Client: What surface does this minibinder cover on its target, a DUF2017 family protein from Verrucomicrobiaceae?

Target: MMVGPTLKGGLRIDAEDFQDWIILRYILADAEPAGLAQRLAGTAGAEAEDWEELVMPDLRETFEGQVGEVGRAIELAAKASAGGPGQVFIEKEDAEAWFGALNQARLALHSRYDFSEDEPDMSGMSNARRAAFFRYQFYTEIQILLLKRVLR

Starting binder: MMSEEEIEKLKKTIRLIIKFIKNLMDQAEDNKDNIVDLLEIFSDIRILFSMAEDIFKKLEKVGDDDDDD

This is the structural model for those sequences.
Amino acid sequence: MMVGPTLKGGLRIDAEDFQDWIILRYILADAEPAGLAQRLAGTAGAEAEDWEELVMPDLRETFEGQVGEVGRAIELAAKASAGGPGQVFIEKEDAEAWFGALNQARLALHSRYDFSEDEPDMSGMSNARRAAFFRYQFYTEIQILLLKRVLR
Amino acid sequence: MMSEEEIEKLKKTIRLIIKFIKNLMDQAEDNKDNIVDLLEIFSDIRILFSMAEDIFKKLEKVGDDDDDD
């Protein structure tokens, strides 16, 4: 799977096979159940009641909207490719939604697996943890490309 | 037409958001050599700043309708 800039100032993700489409769909699966809850727990502190009442509804709606936009783009491209080689385009106007959704997915993986800043010990890792670490690195690479090539 | 209670909630909300943005900016400075941590912090700041702008616009509209005593 390759990611690169487009002539329109966006990015293109080239999926080569069924496994690449599985990885792309994991953005949605990783983003929804854990990352939002963990971030809220981490940011609330002494002001948790006010944060939950005054900020959370809009923040949740924003995150869900971003993940929804990304999910629609992935599913449209996956259907067009029939699970074979295909392309997902991140247009310039969609870059913020992709950045936010990838951030939610990455935060959820970090929270669930507690990846250290150091390279994890690969010899002791379960298959699920190893696969999650690969996705964590992949999401980070796309976010870096978005900052360098699209959001700059 | 917003009540005084609703206006006070908006003011409290924007103060809370500004406090968290300031805290995130301090965290960004402490992590300026770690691109992964900066990506998280930057994303949070962008979202919170957008929310603060929306609240500020609501408060600005109230100020236009409100005559000071």

Consultant: A mostly helical one, mixing greasy and charged side chains. Binder helix 1 lies along target E47 to V55, while helix 2 reaches across target F63, F99 and R106. All structures and binding effects here are computed, not measured. Each candidate modifies the template, the best design so far. Swapped residues are the binder's, and their contact partners the target's.

Client: What does E40→I do? The glutamate forms a salt bridge with R106 and touches L107.

Consultant: Predicted binding is about unchanged, so the template stays. The candidate has no reliable placement, but the tie suggests the bridge is dispensable.

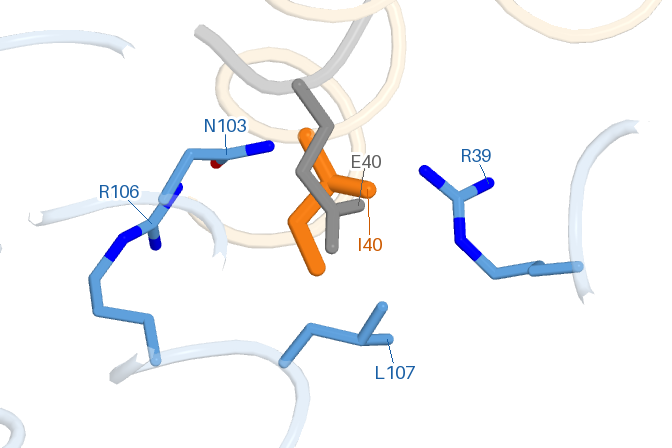
E40→I near target R106 and L107, with the old side chain gray, the new one orange and target residues blue. In every panel, a dashed line is a polar contact in that particular model; the description keeps to bonds found in a majority of the models.

Client: And K12→D/T13→D/L16→Y? K12 pairs with D50, K12 and T13 touch L54, and L16 meets E47 and D50.

Consultant: The calculation disfavors it. The new contacts are uncertain. Aspartates may be repelled by this acidic patch, though tyrosine's bulk could also matter.

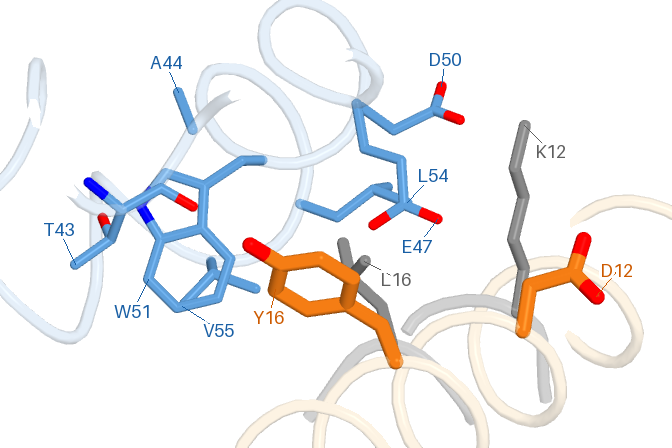
L16→Y and K12→D overlaid on the template's pose, near target E47, D50 and L54.

Client: What about F20→M? The ring rests against W51.

Consultant: It is predicted to strengthen binding and enters the template. Methionine keeps W51 and adds T43 and A44, while binder L16 gains V55. A flexible chain probably fits here better than a rigid ring.

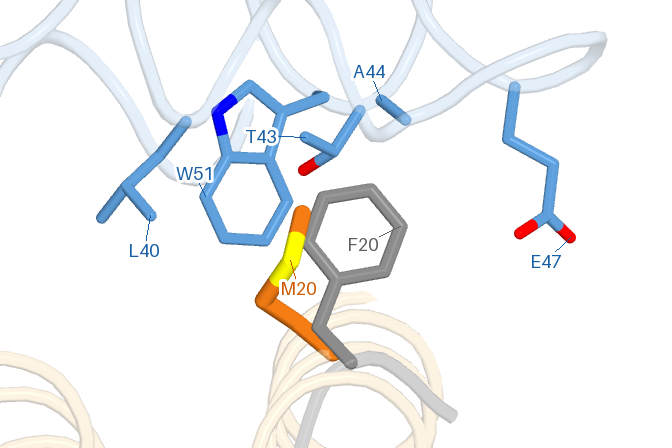
F20→M beside target T43, A44 and W51.

Client: On helix 2, S43→T/M51→V? Serine touches F99 and N103, methionine D58 and L59.

Consultant: This pair is expected to hurt. Threonine keeps both partners, but valine only grazes D58, L59 and T62. Lost reach may be responsible, although neither swap is tested alone.

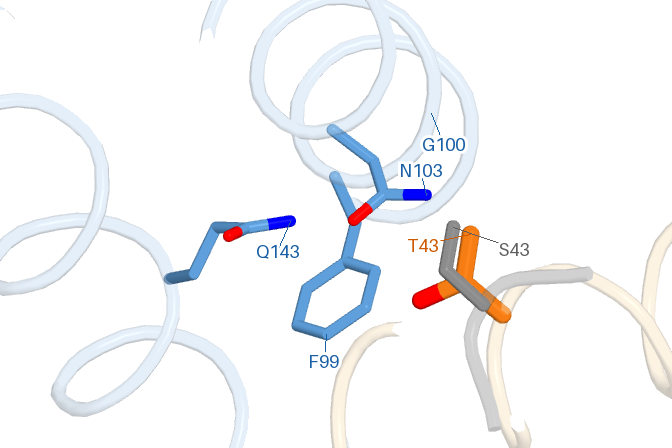
S43→T beside target F99 and N103.

Client: How about S43→W/L48→W? S43 sits against F99 and N103, and L48 against W51.

Consultant: It is strongly disfavored by the calculation. No dependable arrangement emerges, perhaps because two tryptophans overcrowd this face of the helix.

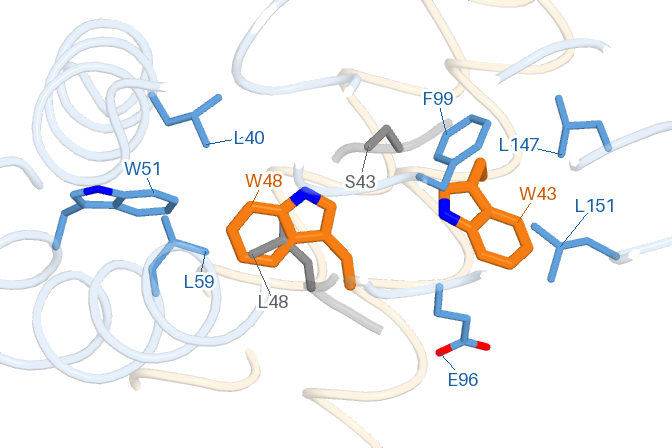
S43→W and L48→W with target W51, L59 and F99.

Client: Take K19→L/E40→Y/I47→A. K19 bridges to E47, E40 to R106, and I47 touches F63.

Consultant: Binding is predicted to weaken greatly, and the geometry is unresolved. Two charge pairs and most of a greasy side chain vanish together, so the blame cannot be divided.

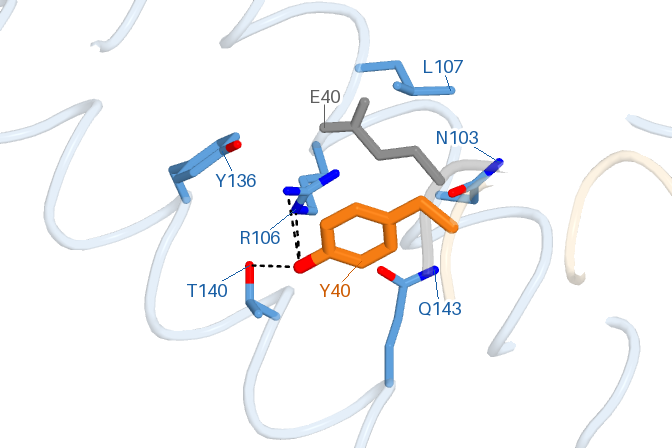
E40→Y near target R106, L107 and Y136.

Client: And K12→W/V36→W/E40→Q? K12 meets D50 and L54, V36 skims R106 and Y136, and E40 meets R106 and L107.

Consultant: The calculation is roughly indifferent, so the template stands. Binder W12 keeps both partners, hydrogen-bonding to D50; W36 reaches T140 and Q40 turns to R39. These contacts may offset losing two salt bridges and binder L39's contact with L147.

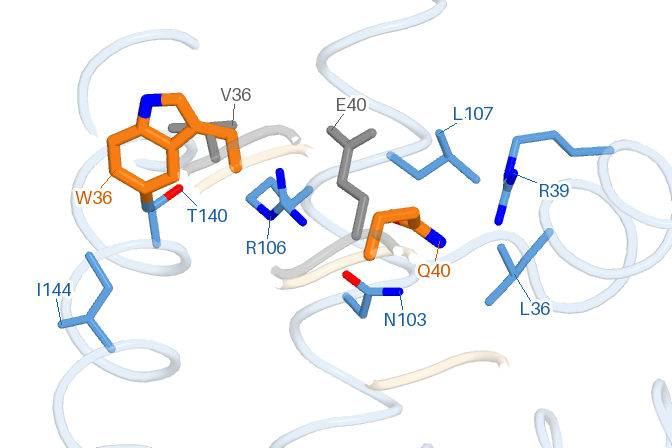
E40→Q and V36→W with target R39, R106 and T140.

Client: What of N34→K/L39→D/E40→D? Loop residue N34 brushes E117, L39 lies on F99 and L147, and E40 pairs with R106.

Consultant: It is inferior by the score. D40 keeps the bridge, but K34 finds no steady partner, D39 hardly reaches R106, and binder R46 loses its bridge to E96. Putting charge on a hydrophobic patch is a likely cost.

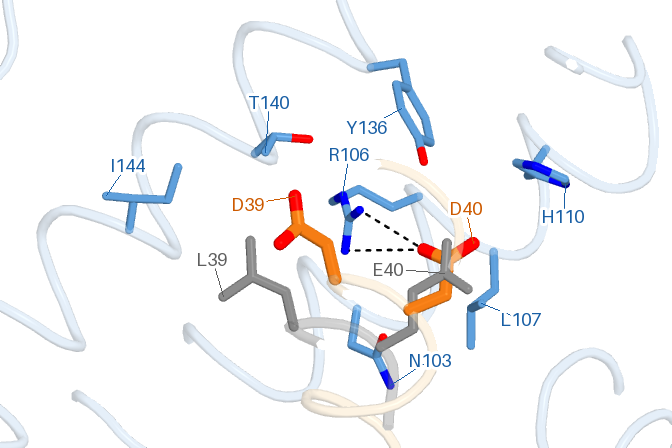
E40→D and L39→D near target R106 and L107.

Client: L16→N alone? The leucine nestles among E47, D50, W51, L54 and V55.

Consultant: That is predicted to impair binding severely. The binder has no clear placement, which suggests leucine is a hydrophobic anchor that a polar amide of similar size cannot replace.

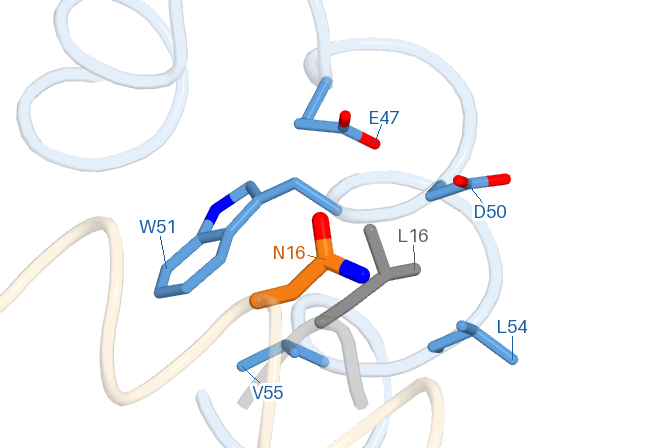
L16→N amid target W51, L54 and V55.

Client: And M20→Y/M51→N? M20 touches T43, A44 and W51; M51 touches D58 and L59.

Consultant: The calculation disfavors it heavily, leaving no trustworthy contacts. Tyrosine may be too bulky, asparagine too short and polar for L59, or both.

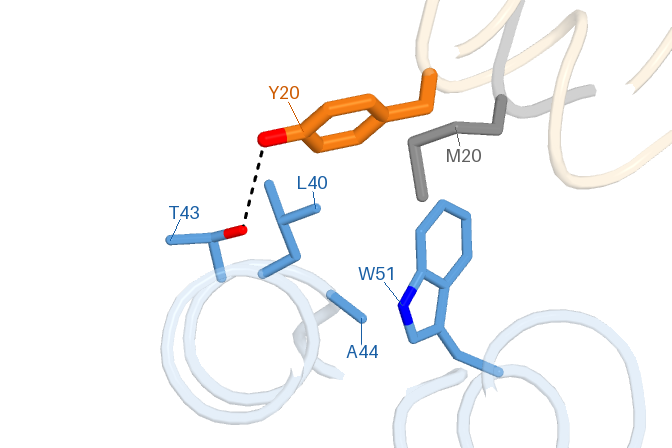
M20→Y beside target T43, A44 and W51.

Client: How does E40→T fare, replacing the glutamate that bridges to R106 and touches L107?

Consultant: It is predicted to improve binding and is carried forward. Threonine hydrogen-bonds to R106 and keeps L107, though binder L39 loses L147. A compact side chain bearing both hydroxyl and methyl may suit these neighbors better than purely greasy isoleucine.

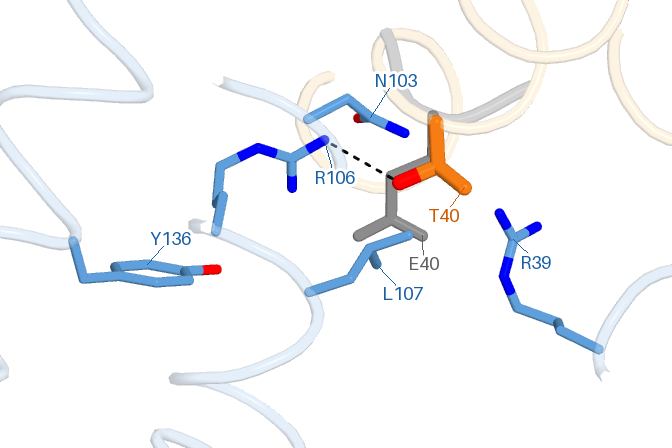
E40→T beside target R106 and L107.

Client: What about I47→Q, where isoleucine leans on F63?

Consultant: It is expected to hurt. Glutamine keeps F63 and hydrogen-bonds to Q66; elsewhere, binder L39 gains R106 and T140 while L16 loses W51. The hydrogen bond probably fails to repay burying a polar group.

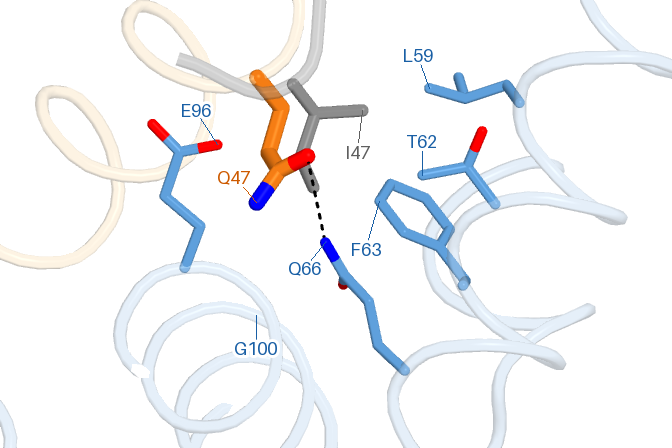
I47→Q near target F63 and Q66.

Client: And I47→H/L48→W, whose present residues contact F63 and W51 respectively?

Consultant: It is far inferior by the score, with no settled binding mode. Both candidates containing L48→W fare badly, hinting at limited room, but neither isolates that swap.

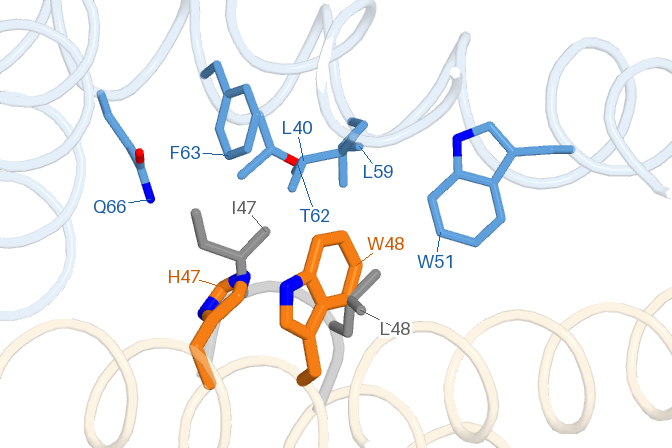
L48→W and I47→H with target W51, L59 and F63.

Client: Consider R15→Y/I17→Q/N23→I. R15 has no lasting contact, I17 touches V55, and N23 grazes T43.

Consultant: The calculation favors it, and all three join the template. Y15 brushes E47, Q17 keeps V55, and I23 still only grazes T43. On helix 2, F42 gains L147 and R46 rests against E96, though D37 nears the like-charged E117. The local contacts do not explain the gain.

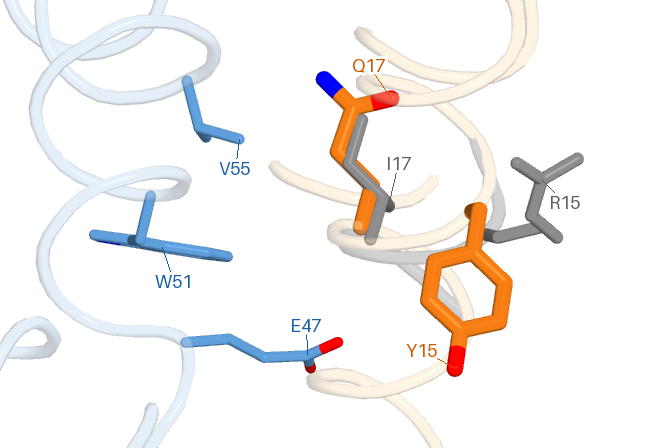
I17→Q and R15→Y near target E47, W51 and V55.

Client: I47→V/M51→L? I47 now touches L59, T62 and F63, and M51 meets D58 and L59.

Consultant: This is expected to help, and becomes the template. Valine keeps T62 and F63, leucine keeps D58 and L59, and binder L48 gains L59. Together they may let the helix seat more snugly.

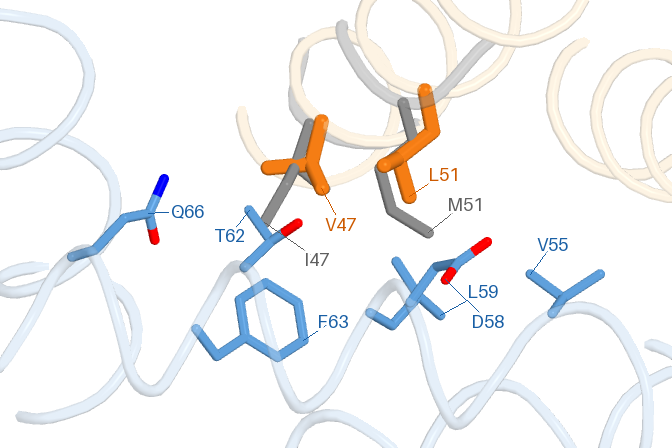
I47→V and M51→L against target D58, L59, T62 and F63.

Client: And Q17→E/S43→V? Q17 touches V55; S43 touches F99 and hydrogen-bonds to N103.

Consultant: It is predicted to weaken binding sharply. Glutamate keeps V55 and valine keeps F99, but the N103 bond disappears and binder L48 loses L59. The missing hydroxyl could matter, as could extra negative charge near an acidic surface.

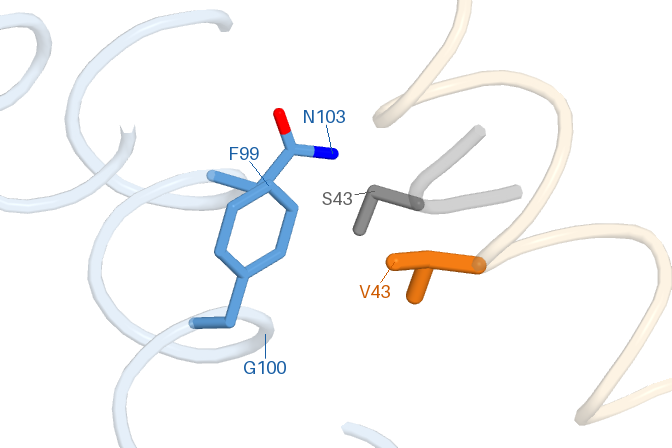
S43→V beside target F99, G100 and N103.

Client: Which design is best overall?

Consultant: The one carrying R15→Y/I17→Q/F20→M/N23→I/E40→T/I47→V/M51→L. It is far superior to the start by the score, and its interface is predicted with confidence.

Its sequence: MMSEEEIEKLKKTIYLQIKMIKILMDQAEDNKDNIVDLLTIFSDIRVLFSLAEDIFKKLEKVGDDDDDD

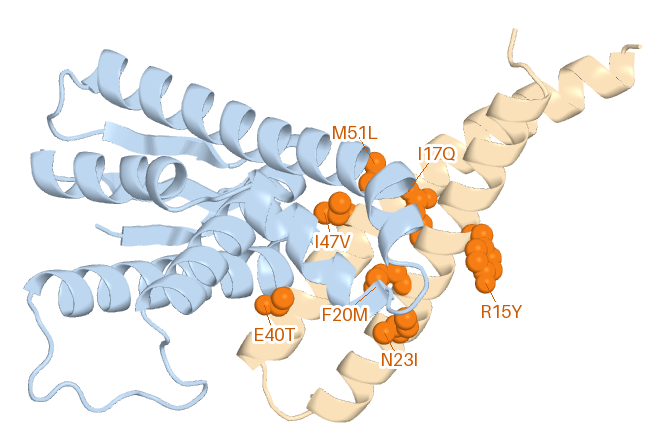
The whole final complex, with the target pale blue, the binder pale orange and side chains that differ from the start as orange spheres.

Client: So what does this target want?

Consultant: The predictions favor moderately sized hydrophobic side chains along target W51, V55, L59 and F63. On binder helix 1, that means leucine at 16 and flexible methionine at 20, each supported by a single swap. On helix 2, it means valine at 47 and leucines at 48 and 51, with L39 and F42 covering target F99 and L147, though that evidence comes mostly from combined swaps and modelled contacts.

Small hydroxyl groups are favored at binder T40 and S43, facing target R106 and N103. Complementary charges complete the modelled interface: binder K12 and K19 meet target D50 and E47, binder D44 meets R39, and binder R46 meets E96.

The predictions argue against polar amides at binder 16 and 47. More tentatively, they discourage acids at 12, 13, 17 and 39, and large rings at 20, 43 and 48.